Client: How does a small binder grip a mostly helical site where greasy side chains sit among polar and acidic ones? The target is an endonuclease domain-containing protein from Rothia.

Target sequence: MTSPLQTTIDCARTLPIIDALCIADYFLHCRLVDYEVLAQHLRELSGRGVCTAREVARLMSMKAESPLETVARYWILTWGLVLPVEQVHLWVGGRTLRPDFLWEKERVILEVDGKVKYAGTFGEAAEDVVQNERRRQHELESMGYTVVRALWEDIVVHPERLRAKLARAGICEGPRRRM

Starting minibinder: MESEEEEELEDIIRALKAVREKVRRMKEEADEDDPEIIEAYEGILDYLEELIEFYEERLEELRQ

This is the structural model for those sequences.
């Protein structure tokens, strides 16, 4: 009988690291698999796919809500950049904002463009969407944040573009820390 | 030739589709009275479709 735990382990043995990581992150986020149980099984594996499985155990997270966030996190970790925090709420302009990635010391925010969430509104015209994004960015910039936007192409197809965008905002290699 | 990248993409797509089928079976075998687990499996299936679609589009670009 197939189980969520065994399926996650099988993916970690058979898929490329980024894809395996995306699957593991989502199973963890949905609480279909327990983090500590999965980590122990992946670390104790032997045979085919063990190197990938151990990297999944090292890199996996319950916090990623989309594949694009997982892939961006993978590159940030792999490049050894100063580590952000994820899913932190900021109070700005009388409302709560939740950036995808936050470097508080550097005053940098990374927003990945895979899905646009319109809090409390649906069916808005494209002009209204653009105006809301300009307002959000202006509010964050007035607080002293530099907002970096990265598209699917900047993260998945041409990850060097993500690295360049982060570097221009002042995010470079730093001391390694657990997230 | 150019077929090395094509073969790699084809292998990735095949593997993802195999995972998709495993998840479909887990959803079919899940407790029908637990809507949270059904919704979680549906979310994973949607996620897998996004990955498969991405790789299929890239494979199509290589073949043009």
């Amino acid at each position: 009988m197939t189980s969520p735990l065994q399926t996650t382990i099988d993916c970690a043995r058979t898929l490329p690291i980024i894809d395996a990581l995306c699957i593991a992150d989502y199973f963890l986020h949905c609480r279909l698999v327990d983090y500590e149980v999965l980590a122990q099984h992946l670390r104790e594996l032997s045979g085919r796919g063990v190197c990938t499985a151990r990297e999944v155990a090292r890199l996996m997270s319950m916090k990623a809500e989309s594949p694009l966030e997982t892939v961006a996190r993978y590159w940030i970790l792999t490049w050894g950049l100063v580590l952000p925090v994820e899913q932190v709420h900021l109070w700005v302009g009388g409302r709560t904002l939740r950036p995808d990635f936050l470097w508080e010391k550097e005053r940098v925010i990374l927003e990945v463009d895979g899905k646009v969430k319109y809090a409390g509104t649906f069916g808005e015209a494209a002009e209204d969407v653009v105006q809301n994004e300009r307002r959000r960015q202006h509010e964050l910039e007035s607080m002293g944040y530099t907002v970096v936007r990265a598209l699917w192409e900047d993260i998945v197809v041409h990850p060097e573009r993500l690295r360049a965008k982060l570097a221009r905002a002042g995010i470079c290699e730093g001391p390694r820390r657990r997230m | 030739m150019e077929s090395e990248e094509e073969e790699e993409l084809e292998d990735i797509i095949r593997a993802l589709k195999a995972v998709r089928e495993k998840v479909r079976r887990m959803k079919e075998e899940a407790d029908e009275d637990d809507p949270e687990i059904i919704e979680a499996y549906e979310g994973i299936l949607d996620y897998l479709e996004e990955l498969i679609e991405f790789y299929e589009e890239r494979l199509e670009e290589l073949r043009q």

Consultant: It has to cover nonpolar surface without stranding polar groups away from water. Nothing here has been made or assayed, so all structures and outcomes are computed. Each step mutates the parent, the best design so far.

Client: What does Y47F, in the binder's second helix, do?

Consultant: The calculation strongly favors it, making it the parent. Tyr47 touches the target's Cys22, Ile23 and Pro67 without hydrogen bonding, and Phe47 keeps Cys22 and Pro67. Shedding an unpaired hydroxyl probably suits this nonpolar patch, though contacts also shift elsewhere.

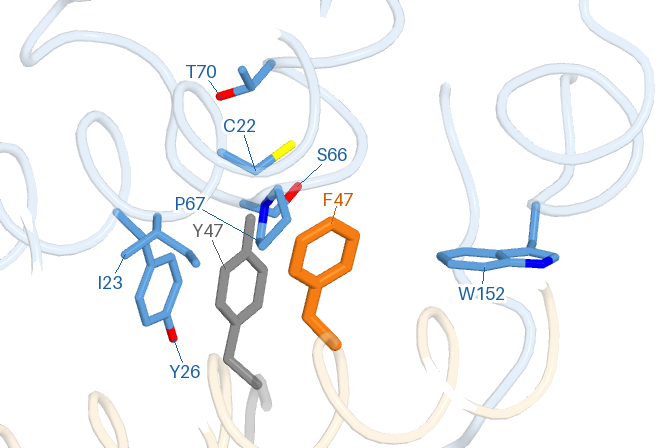
Y47F near the target's Cys22, Ile23 and Pro67, with the old side chain gray, the new one orange and target residues blue. In every panel, a dashed line is a polar contact in that particular model; the text follows the consensus of the predictions, so the two can differ.

Client: And M26F, in the first helix?

Consultant: It scores above the parent and is carried forward. Both side chains lie against the target's Thr2, Ser3, Pro4 and Thr7. A broad, rigid ring may cover that stretch better than flexible methionine.

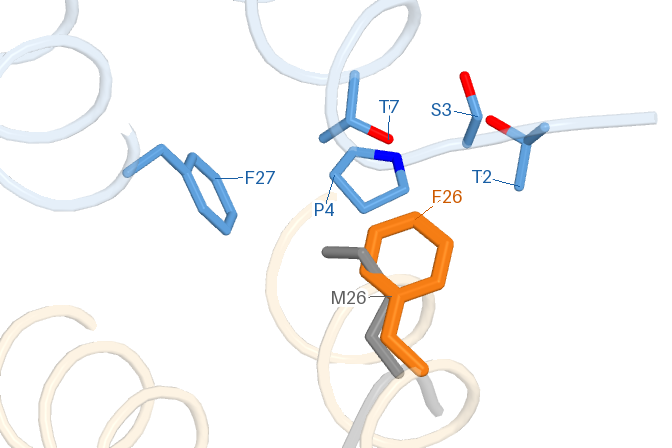
M26F beside the target's Thr2, Ser3, Pro4 and Thr7.

Client: What about F54M, in the second helix?

Consultant: It is heavily disfavored. Methionine keeps the ring's contact with the target's Val156 and adds Leu68, but the binder shifts, losing contacts that include its Lys22 salt bridge to the target's Asp10. The ring may help seat the helix.

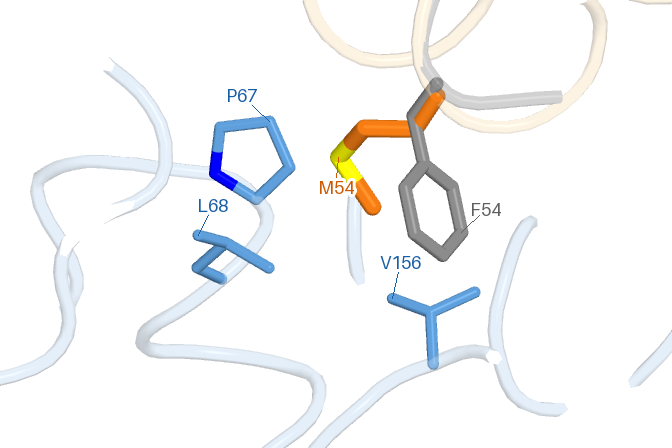
F54M near the target's Leu68 and Val156, with the old binder laid onto the new pose.

Client: How does I44Y, on that same helix, fare?

Consultant: Far below the parent. Ile44 touches the target's Ile23 and Tyr26, whereas tyrosine meets Tyr26 and Phe27 and hydrogen bonds to the Ile23 backbone. The pose moves, suggesting that the ring is too bulky here.

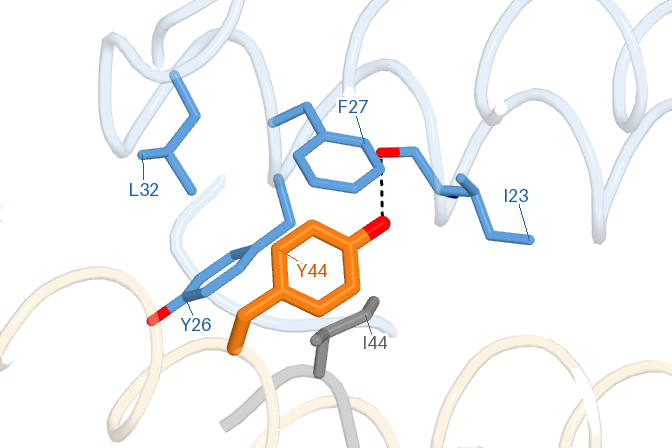
I44Y among the target's Ile23, Tyr26 and Phe27.

Client: And L51H, further along?

Consultant: The calculation disfavors it. Leucine rests against the target's Asp19, and histidine hydrogen bonds to it instead, while the binder's Ile44 loses the target's Ile23. The bond may not repay the cost of taking polar groups out of water.

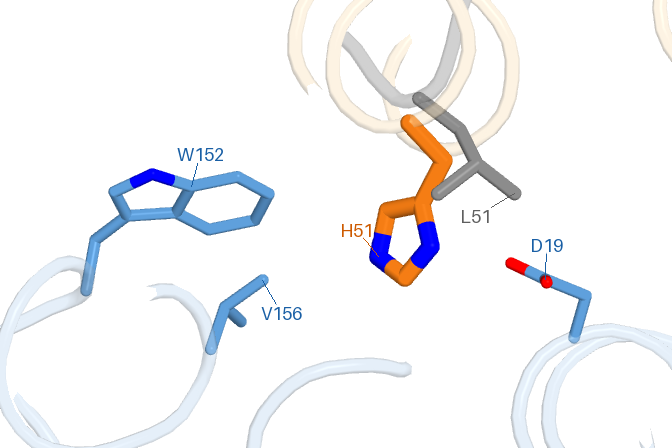
L51H beside the target's Asp19.

Client: What happens with F54Y?

Consultant: It scores about level, so the parent stays. Tyrosine keeps the target's Val156 and adds Val157. The ring is preserved, and its hydroxyl seems merely tolerated.

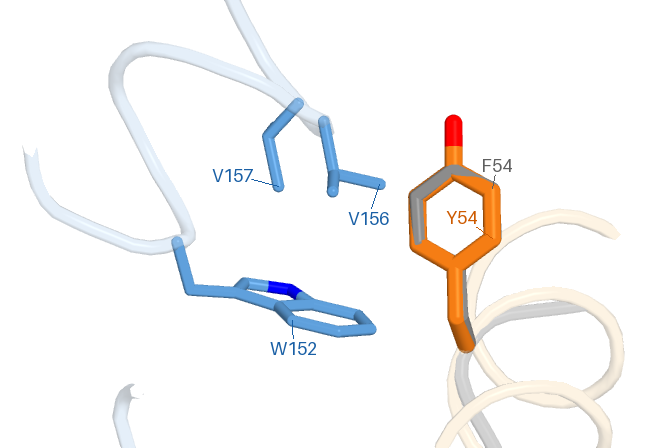
F54Y near the target's Val156 and Val157.

Client: And next door, Y55F?

Consultant: That is strongly disfavored. Tyr55 lies against the target's Asp19 and hydrogen bonds to it, while phenylalanine only grazes it. Unlike the hydroxyl at binder position 47, this one has a partner, which probably makes its removal costly.

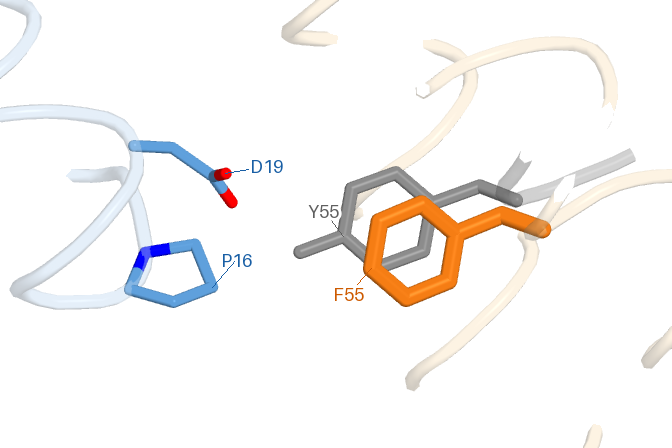
Y55F near the target's Pro16 and Asp19.

Client: How about F54W?

Consultant: It scores below the parent. Tryptophan trades the target's Val156 for Val157, and the binder's Ile44 loses the target's Ile23. The larger double ring may sit less comfortably here.

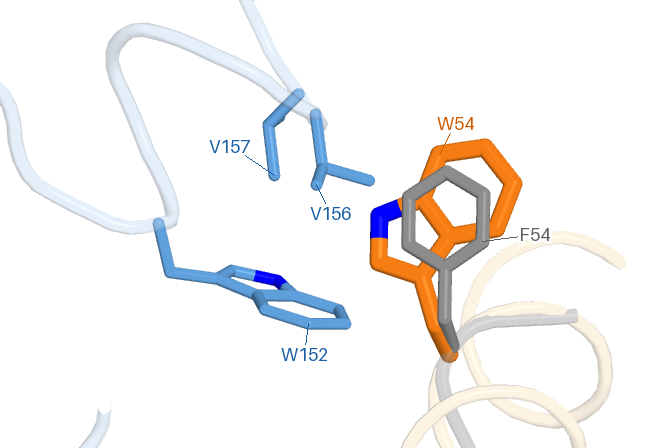
F54W near the target's Trp152, Val156 and Val157.

Client: Back in the first helix, what does F26V do?

Consultant: It falls far below the parent. Valine still meets the target's Thr2, Ser3 and Pro4 but loses Thr7. Being nonpolar is apparently insufficient without the ring's reach.

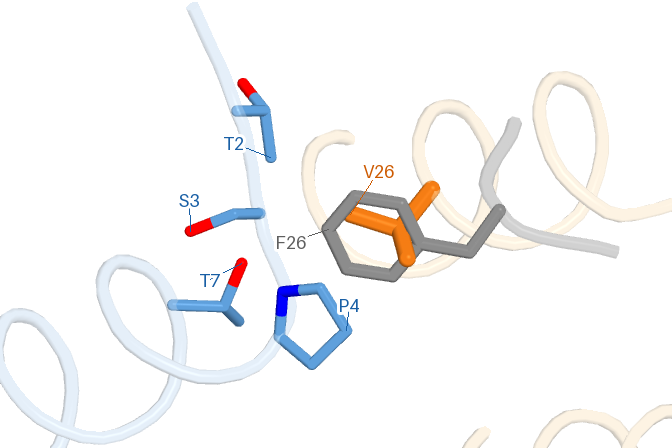
F26V beside the target's Thr2, Ser3, Pro4 and Thr7.

Client: And F26S?

Consultant: The calculation disfavors it sharply. Serine gives up the ring's contact with the target's Pro4 and only brushes Thr2, Ser3 and Thr7. It is probably too short to exploit those polar neighbors.

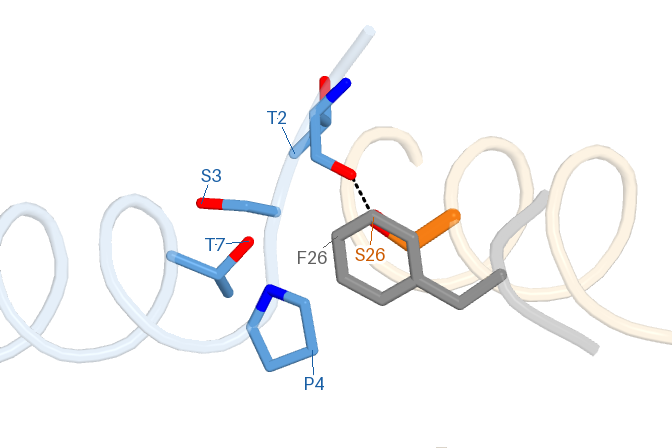
F26S with the target's Thr2, Ser3, Pro4 and Thr7.

Client: What about L16Y, earlier in that helix?

Consultant: It scores far below the parent. Tyrosine keeps leucine's contact with the target's Leu15, reaches Ile23 and hydrogen bonds to Asp19. However, the binder's Ile44 and Leu51 lose the target's Ile23 and Asp19 respectively, so the ring may be displacing useful neighbors.

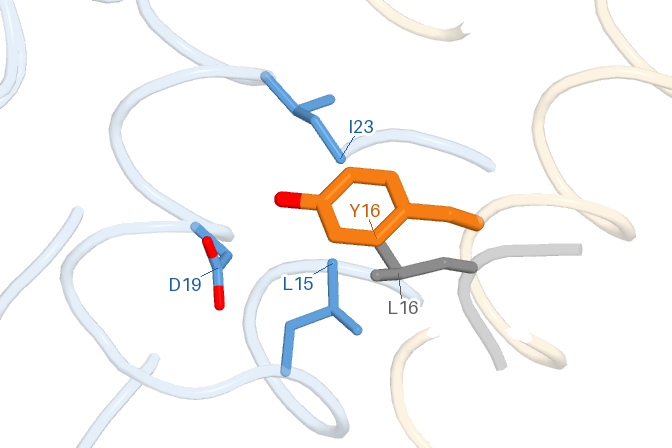
L16Y near the target's Leu15, Asp19 and Ile23.

Client: How does I44L fare?

Consultant: The calculation favors it, and it becomes the parent. Leu44 keeps the target's Tyr26, adds a backbone hydrogen bond to it and exchanges Ile23 for Phe27. The binder's Phe54 also regains the target's Val157. Branching further from the backbone may fit these aromatic rings better without tyrosine's bulk, and leucine generally suits helices.

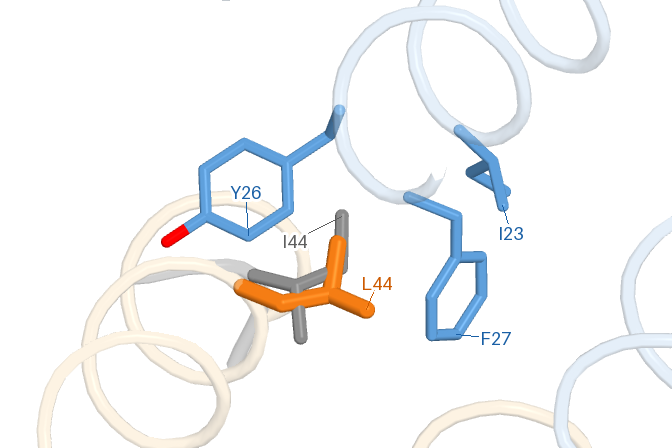
I44L among the target's Ile23, Tyr26 and Phe27.

Client: And the charge reversal K22E, in the first helix?

Consultant: The calculation is essentially indifferent, so Lys22 stays. Its salt bridge with the target's Asp10 gives way to a glutamate contact with Thr2 and a hydrogen bond to Thr7. Either these compensate or the bridge contributes little.

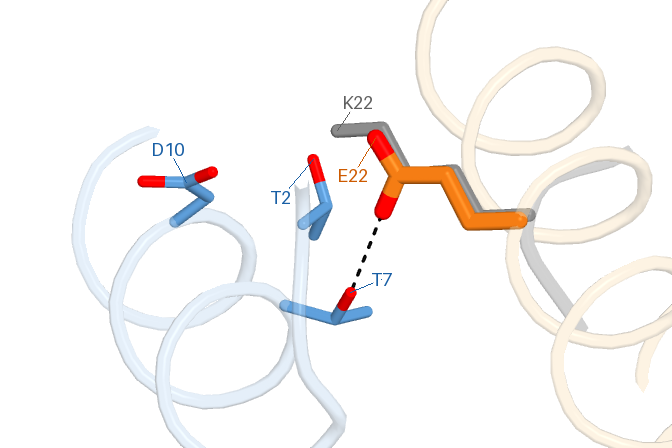
K22E near the target's Thr2, Thr7 and Asp10.

Client: What does F26T do?

Consultant: It is disfavored by a wide margin. Threonine loses the target's Thr7 and only skims Thr2, Ser3 and Pro4. Like valine and serine, it seems too small to replace the ring.

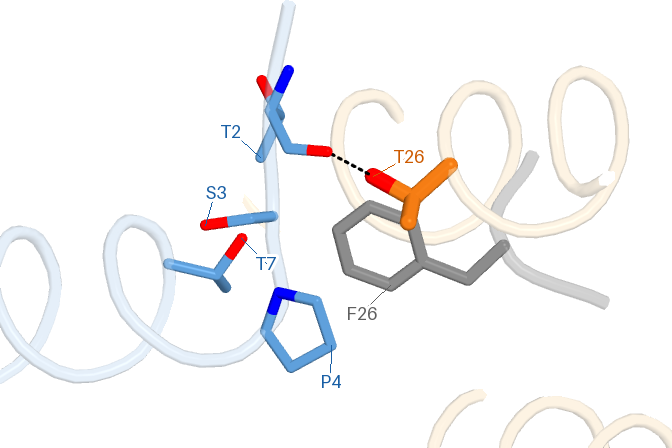
F26T beside the target's Thr2, Ser3, Pro4 and Thr7.

Client: And F54Y, now with Leu44 in the binder?

Consultant: Again it roughly ties, and is not kept. Tyrosine retains the target's Val156 and Val157 and adds Trp152, with no evident predicted benefit from the extra contact.

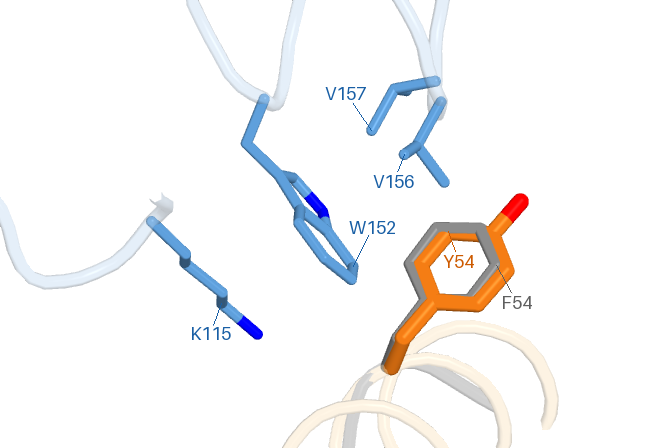
F54Y near the target's Trp152, Val156 and Val157.

Client: What about F26Y?

Consultant: It scores about even, leaving the parent unchanged. Tyrosine preserves the contacts with the target's Thr2, Ser3, Pro4 and Thr7, adding hydrogen bonds to Thr7 and the backbone of Thr2 and Ser3. These may only replace bonds to water.

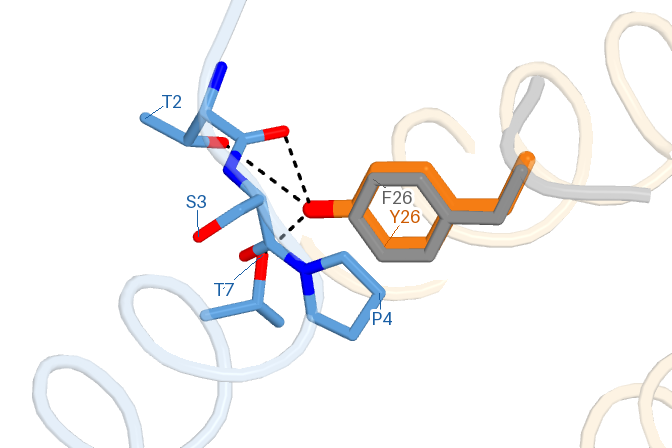
F26Y against the target's Thr2, Ser3, Pro4 and Thr7.

Client: Which design is best overall?

Consultant: The one combining Y47F, M26F and I44L, which scores far above the start and has a confidently predicted interface.

Final sequence: MESEEEEELEDIIRALKAVREKVRRFKEEADEDDPEIIEAYEGLLDFLEELIEFYEERLEELRQ

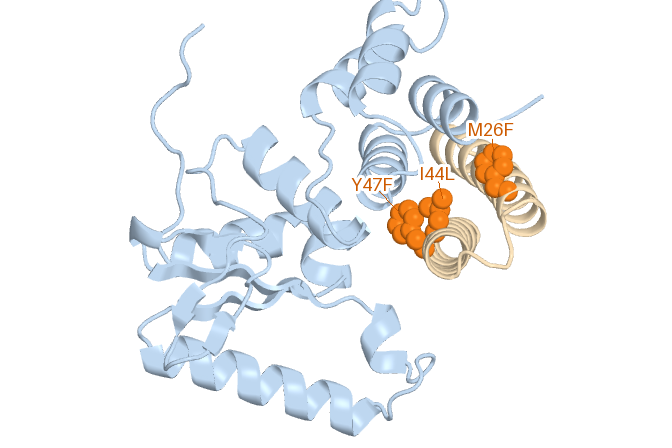
The final complex, with the target pale blue, the binder pale orange and side chains that differ from the start as orange spheres.

Client: So what does this target want from a binder?

Consultant: The predictions favor phenylalanine or tyrosine at binder position 26, over the target's Thr2 to Thr7, and at binder position 54, by the target's Val156 and Val157. They favor binder Leu44 against the target's Tyr26 and Phe27, and binder Phe47 against its Cys22 and Pro67. At the target's Asp19, they prefer the binder's nonpolar Leu51 and hydrogen-bonding Tyr55. Binder position 22 tolerates lysine or glutamate.

On the binder, they argue against small residues at 26, tyrosine at 16, 44 or 47, histidine at 51, methionine or tryptophan at 54, and losing the hydroxyl at 55. Here, a well-fitting side chain generally does more for predicted binding than an added hydrogen bond.